Editing a minibinder against an AbrB/MazE/SpoVT family protein

The target is an AbrB/MazE/SpoVT family DNA-binding domain-containing protein from Bacteroidota.

Target sequence: MKIRISGNSVRLRLSQSEVLHFVSQGLVSDECHFGNEKLTYQIAQYNGNEIVASLTGQTISVQVPENLAAHWDTDTRVGFDGRMANGLFILIEKDFQCLKPRPNEDESDLFPNPQAECGDHD

Starting binder sequence: GIIDKVKELAEKAEKAKDGYVEAILSVSKKELEALVKKYGPPNENIWYLIPGYNGALKIVPIKPGLYKLAVLEINPD

The two are predicted to dock like this:
Amino acid sequence: MKIRISGNSVRLRLSQSEVLHFVSQGLVSDECHFGNEKLTYQIAQYNGNEIVASLTGQTISVQVPENLAAHWDTDTRVGFDGRMANGLFILIEKDFQCLKPRPNEDESDLFPNPQAECGDHD
Amino acid sequence: GIIDKVKELAEKAEKAKDGYVEAILSVSKKELEALVKKYGPPNENIWYLIPGYNGALKIVPIKPGLYKLAVLEINPD
Repeated sequence: MKIRISGNSVRLRLSQSEVLHFVSQGLVSDECHFGNEKLTYQIAQYNGNEIVASLTGQTISVQVPENLAAHWDTDTRVGFDGRMANGLFILIEKDFQCLKPRPNEDESDLFPNPQAECGDHD
Repeated sequence: GIIDKVKELAEKAEKAKDGYVEAILSVSKKELEALVKKYGPPNENIWYLIPGYNGALKIVPIKPGLYKLAVLEINPD
């Protein structure tokens, strides 16, 4: 799962298996290790009305209403967003394959690029 | 037509620094029906795929007959 933070903004991108796991099990978690310390970032379904995010200790938690998450693994929604009262922008989206694959990334579990027509180009 | 406007916004989003564009415009009942049929219903927080483009559409109701069409590039970088 990819996380991007830019100013007062948090963006999560989920692979196909991660979207399926999030919908079916209600939680996807990942870690970044800084020697003996780690940052945890996770997305969870909850029984609420809004997309919210929090930082508790070394854990970034994004909570998504259950009704919004339902069927996201099989439908055509790219993703969804929310804004908190403090101005935090939250974007949760499917992670799509690049048209030009990056040499250092495994994209086999990413969503097919919507522009990935067979035709080569110009 | 309104579908062509969405495609224009998707092309502009590809050229925009932040991969984001929006337009506020009058949308007739017939045009809204076309948007809903092709993409999905108006909402505050859901992004729909724009087929054939590297972009997603959100249709935000402002008031009767007035909508914001927001397009965000699905950027693979």

All structures and effects on binding described here are computed rather than measured.

Q: In step 1, is E44L with K58W and I74V a predicted upgrade over the starting binder?

A: No, it's a large downgrade. Binder K58 had formed a salt bridge with target D81, which tryptophan cannot replace. Binder E44 had only grazed that aspartate, while I74 lay against target V78 and F96. The variant cannot be placed reliably on the target, and no single edit can be blamed.

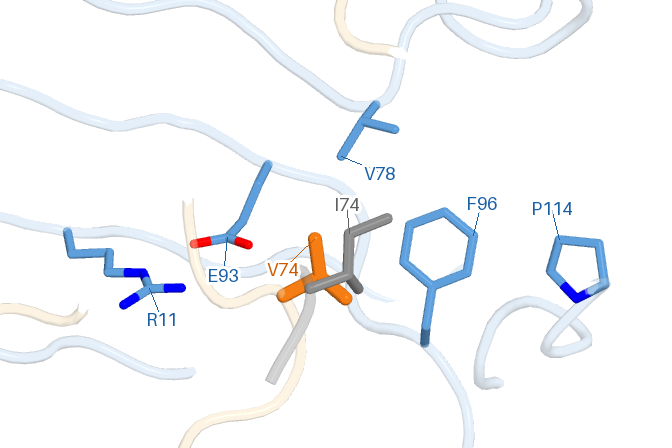
Binder edit I74V near target V78, F96 and P114, with the old side chain gray, the new one orange and target residues blue. Each close-up shows one of several predicted models, with close polar atoms joined by dashes; the description keeps to bonds found in a majority of the models.

Q: Is step 2, L49P, predicted to enhance affinity, reduce it or leave it alone?

A: To enhance it, and this design becomes the current lead. In binder strand 2, proline keeps leucine's contacts with target V78 and P114 and adds T76, so its compact ring may fit this patch better. Elsewhere, binder N54 gains a hydrogen bond to target N113 and binder I74 reaches target P114, while binder E14 loses its hydrogen bond to target Q115.

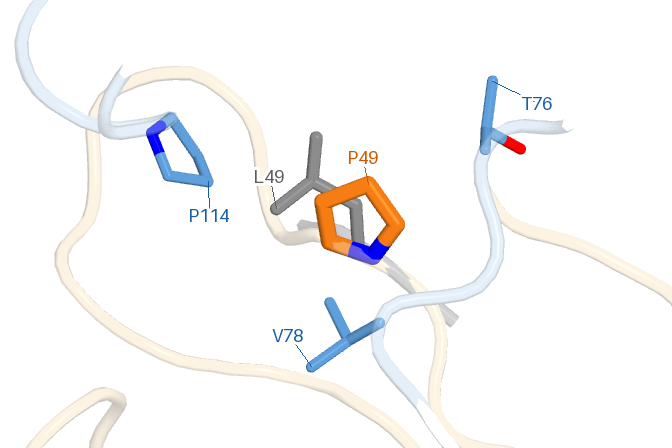
Binder edit L49P with target T76, V78 and P114.

Q: In step 3, are Y48F, K58V and D77T tolerated without loss of predicted affinity?

A: No, much is lost, and no dependable bound arrangement emerges. Binder Y48 had rested on target R77, and the backbone of binder D77 had hydrogen-bonded to target R102. The new residues could in principle keep those contacts, but valine cannot form a salt bridge with target D81, making K58V a suspect.

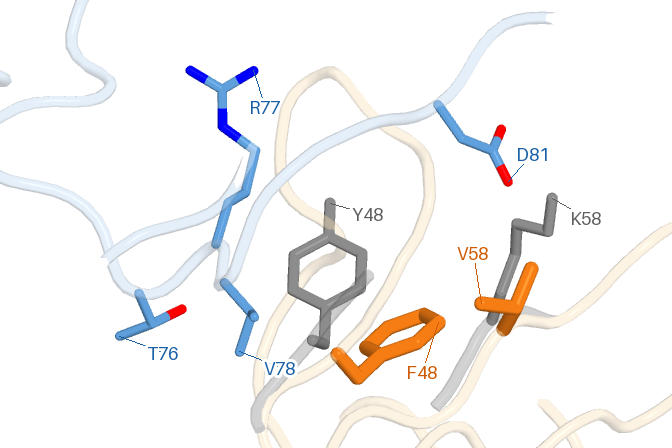
Binder edits Y48F and K58V, laid onto the earlier design's pose, with target R77 and D81.

Q: Is step 4, G52S, an upgrade over the current lead for modelled binding?

A: No, it's a downgrade. This binder loop glycine makes a backbone hydrogen bond with target P114, whereas serine only brushes target P114 and Q115. Glycine's flexibility may help the loop line up that bond.

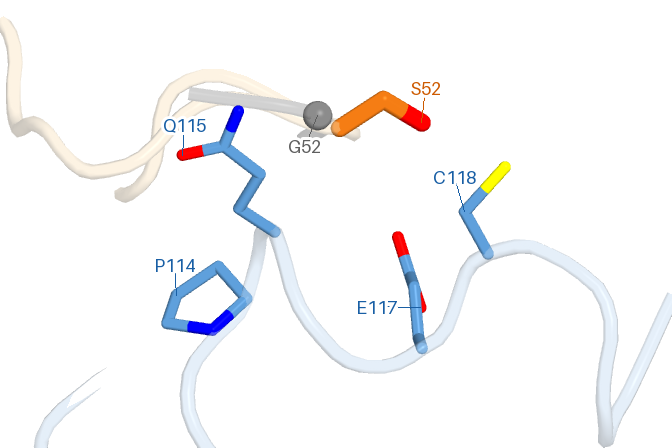
Binder edit G52S with target P114 and Q115.

Q: How is step 5, K58V alone, categorised for predicted affinity?

A: Strongly affinity-reducing. Binder strand 3 loses its salt bridge to target D81, and the short, uncharged valine finds no lasting contact. Binder N45 now packs against that aspartate without making up the loss. This edit could by itself account for step 3.

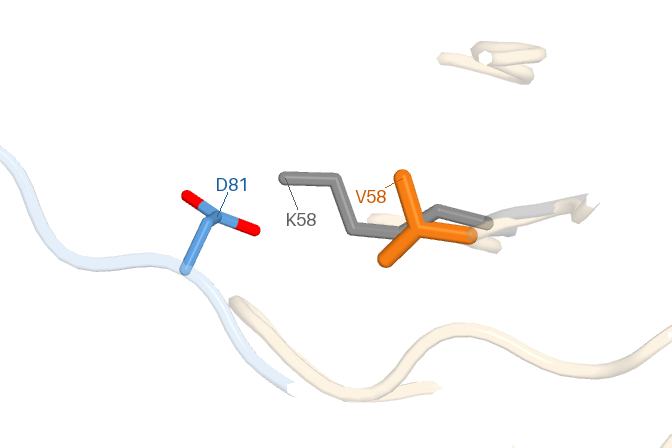
Binder edit K58V with target D81.

Q: In step 6, is E31D tolerated without loss of computed affinity?

A: Yes, with affinity about unchanged. Neither acid makes a lasting target contact from binder helix 2, which probably explains the indifference. A hydrogen bond from binder W47 to target D81 disappears at little apparent cost. The edit is not carried forward.

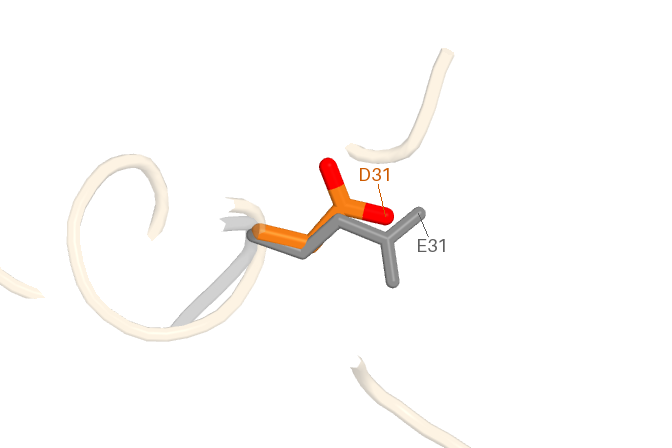
Binder edit E31D, with no target residue close enough to draw.

Q: Is step 7, K58R, an upgrade for predicted binding?

A: No, it's a large downgrade. Arginine, like lysine, forms a salt bridge with target D81, so the contacts do not explain the result. Taken with step 5, it suggests that positive charge is not enough and that lysine's size or geometry matters too.

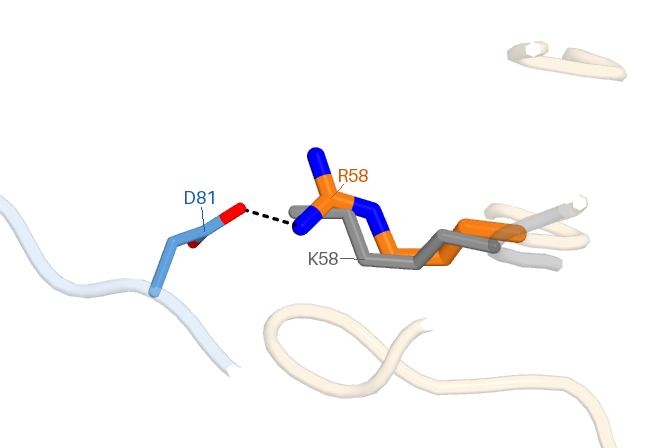
Binder edit K58R with target D81.

Q: Is step 8, W47Y, modelled as affinity-enhancing, affinity-reducing or affinity-neutral?

A: Affinity-reducing. In binder strand 2, tyrosine keeps the backbone pairing with target V78 and G79 and a hydrogen bond to D81, but stops packing against target F80. Tryptophan's larger ring probably covers this surface better. Binder N45 gains contacts with target L68 and D81, while binder G52 loses its bond to target P114.

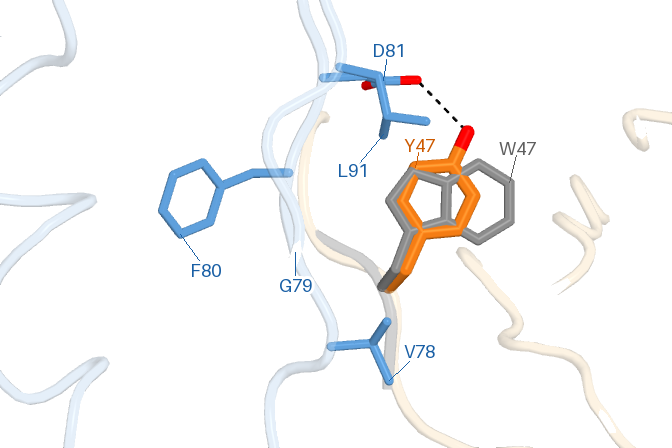
Binder edit W47Y with target V78, G79, F80 and D81.

Q: In step 9, does predicted affinity survive P51T, A56M and L72F?

A: No, it falls sharply, and the variant's placement is uncertain. Beforehand, binder P51 skims target P114, binder A56 sits against target V78, and binder L72 meets target L91. Bulkier side chains in binder strands 3 and 4 may crowd the interface, though the edits cannot be separated.

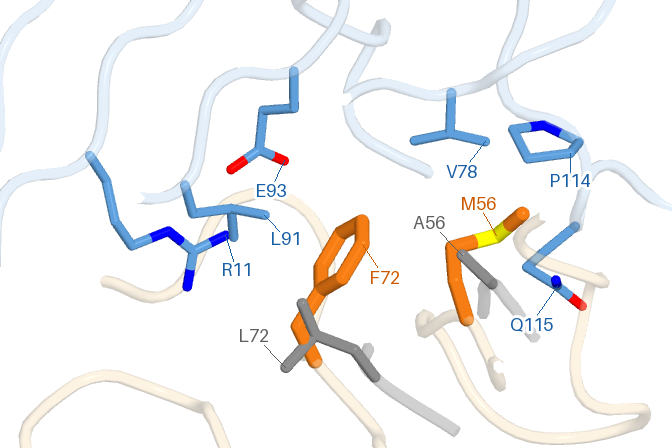
Binder edits L72F and A56M with target V78 and L91.

Q: Is step 10, P49V with I50F and A56P, an expected upgrade for binding?

A: No, it's a large downgrade, with no trustworthy structure of the complex. The binder gives up the proline that fits target T76, V78 and P114, and enlarges I50, which hardly reached the target. Replacing binder A56, beside target V78, with proline removes a backbone hydrogen-bond donor and may distort strand 3. Any of these could contribute.

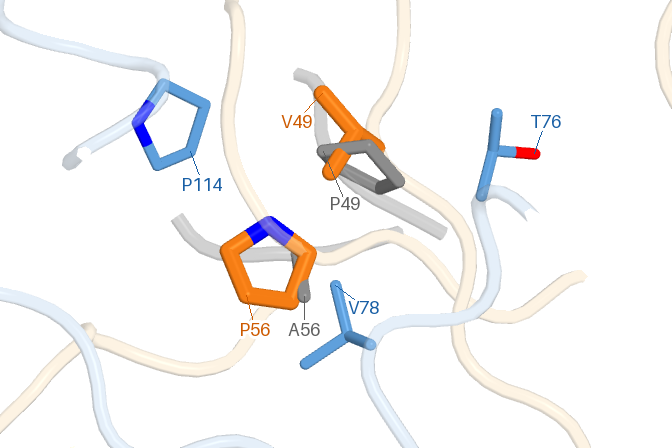
Binder edits P49V and A56P with target T76, V78 and P114.

Q: How is step 11, E44K with I46T and L72M, categorised for predicted affinity?

A: Affinity-enhancing, and all three enter the current lead. Binder loop residue E44 had lain near the like-charged target D81, whereas lysine forms a salt bridge with target E50. Binder T46 keeps target R77 but trades L68 for F80, and binder M72 still packs against target L91. The charge reversal is a plausible cause, but it is not tested alone.

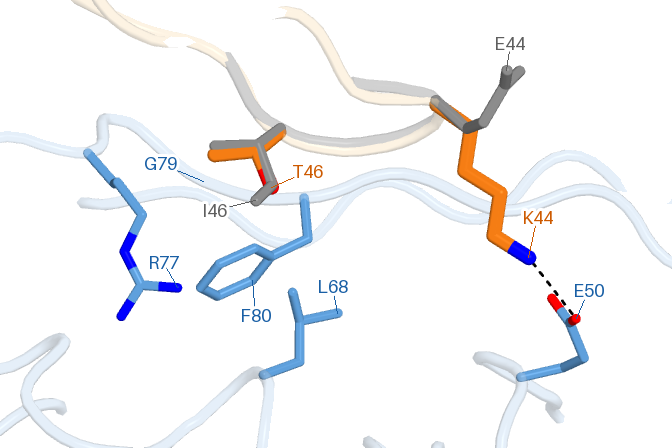
Binder edits I46T and E44K with target E50, L68, R77 and F80.

Q: In step 12, are Y48R, I50H and P76K tolerated without loss of modelled affinity?

A: No, the loss is large. Binder Y48 had packed against target R77, but arginine scarcely touches it, perhaps because like charges repel. Binder G52 also loses its bond to target P114. New backbone hydrogen bonds, from binder H50 to target Q115 and from binder K76 to target R11 and R13, do not rescue the design.

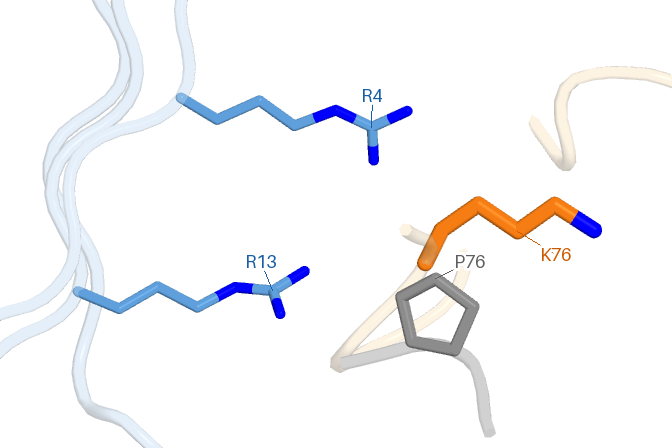
Binder edit P76K with target R4 and R13.

Q: Is step 13, T46I with I74L and P76K, a predicted upgrade over the current lead?

A: Yes, it's an upgrade, and all three are kept. Restoring binder I46 recovers packing against target L68, while binder L74 holds the same hydrophobic patch as before, target V78, F96 and P114. Binder K76 hydrogen-bonds to target R11 and R13 through its backbone, so any benefit may come from freeing the loop of proline. No edit earns sole credit, but P76K now looks a less likely cause of the loss in step 12.

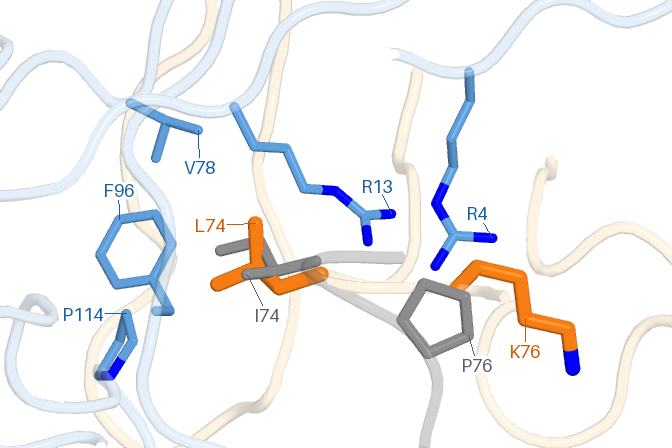
Binder edits I74L and P76K with target R13, V78, F96 and P114.

Q: Is step 14, P49D with G52R and N75E, expected to enhance affinity, reduce it or be neutral?

A: To reduce it greatly. Binder D49 loses target T76 and V78, plausibly because a charge suits that patch poorly. Binder R52 touches target C118 but lacks the backbone bond to P114. Binder E75 trades contact with target F96 for salt bridges to R4 and R11, a reminder that new charge pairs do not guarantee improvement.

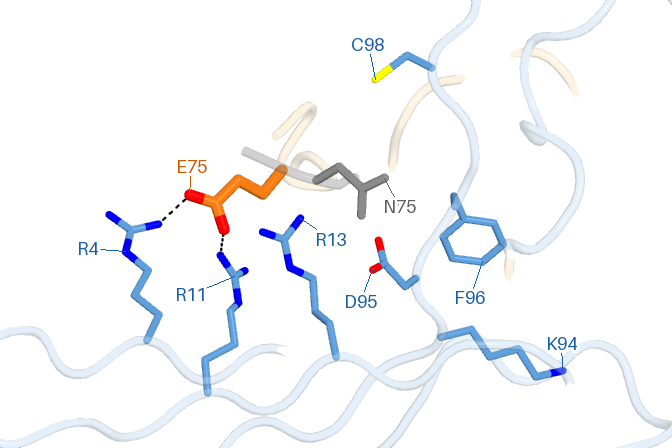
Binder edit N75E with target R4, R11 and F96.

Q: In step 15, is G52N tolerated without loss of predicted affinity?

A: Yes, with affinity about the same, so the current lead stays. Unlike serine and arginine, asparagine preserves the backbone bond to target P114, perhaps because it readily adopts glycine-like backbone angles. Added contacts, including its packing against target C118, bring no clear gain.

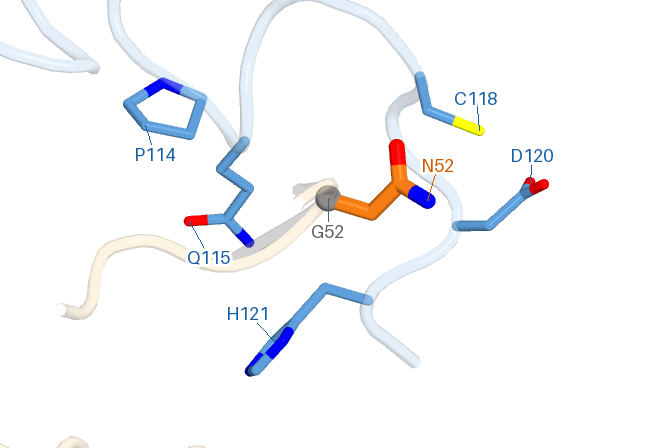
Binder edit G52N with target P114 and C118.

Q: Is step 16, K7F with A56L and K76A, an upgrade for computed binding?

A: No, it's a large downgrade. Binder position 7, in helix 1, has no lasting target contact either way. Binder A76 loses the backbone bonds to target R11 and R13. Binder L56 still meets target V78, but binder W47 and L74 no longer pack there, suggesting that the larger side chain displaces them. The individual effects remain unresolved.

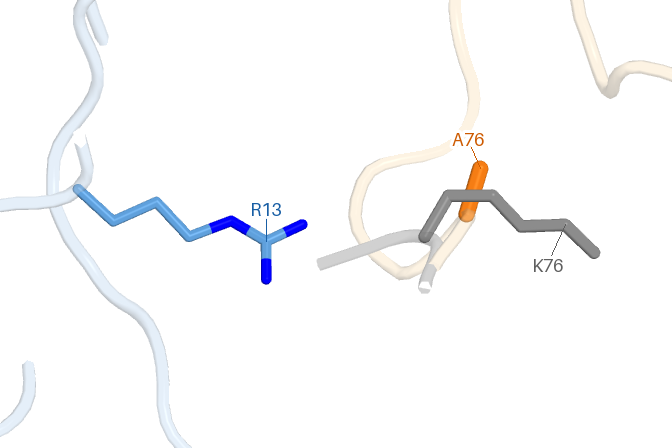
Binder edit K76A with target R13.

The best design overall comes from step 13 and is predicted to bind far better than the start. It carries E44K, L49P, L72M, I74L and P76K.

Final binder sequence: GIIDKVKELAEKAEKAKDGYVEAILSVSKKELEALVKKYGPPNKNIWYPIPGYNGALKIVPIKPGLYKLAVMELNKD

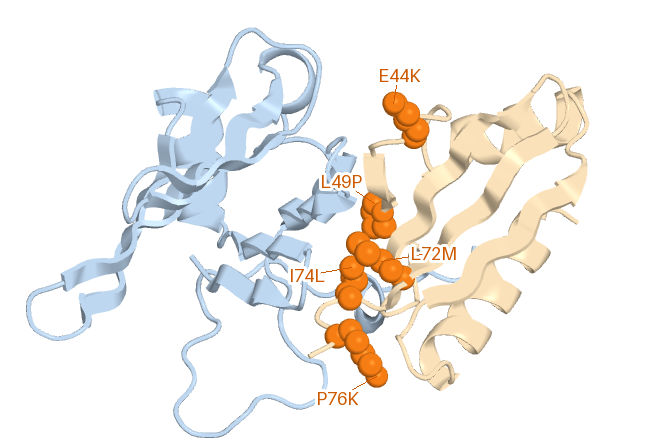
The final complex, with the target pale blue, the binder pale orange and side chains that differ from the start as orange spheres.

The predictions favor a binder whose strand 2 pairs with the target backbone at V78 and G79. On that strand they prefer tryptophan's broad ring at 47 and a compact proline at 49, with binder I46 and Y48 lying against target R77. The clearest requirement is lysine at binder position 58, facing target D81, where even arginine fares poorly.

Around this core, the favored design has a small residue at binder position 56 beside target V78, and hydrophobic side chains at 72 and 74 for target L91 and F96. Glycine or asparagine at binder position 52 preserves the backbone bond to target P114. Lysines at binder positions 44 and 76 also appear suitable, on the evidence of combined edits only.

The predictions argue against replacing binder K58, shrinking W47 to tyrosine or putting serine at 52. More tentatively, they disfavor bulk or proline at binder position 56 and charge at 48 or 49.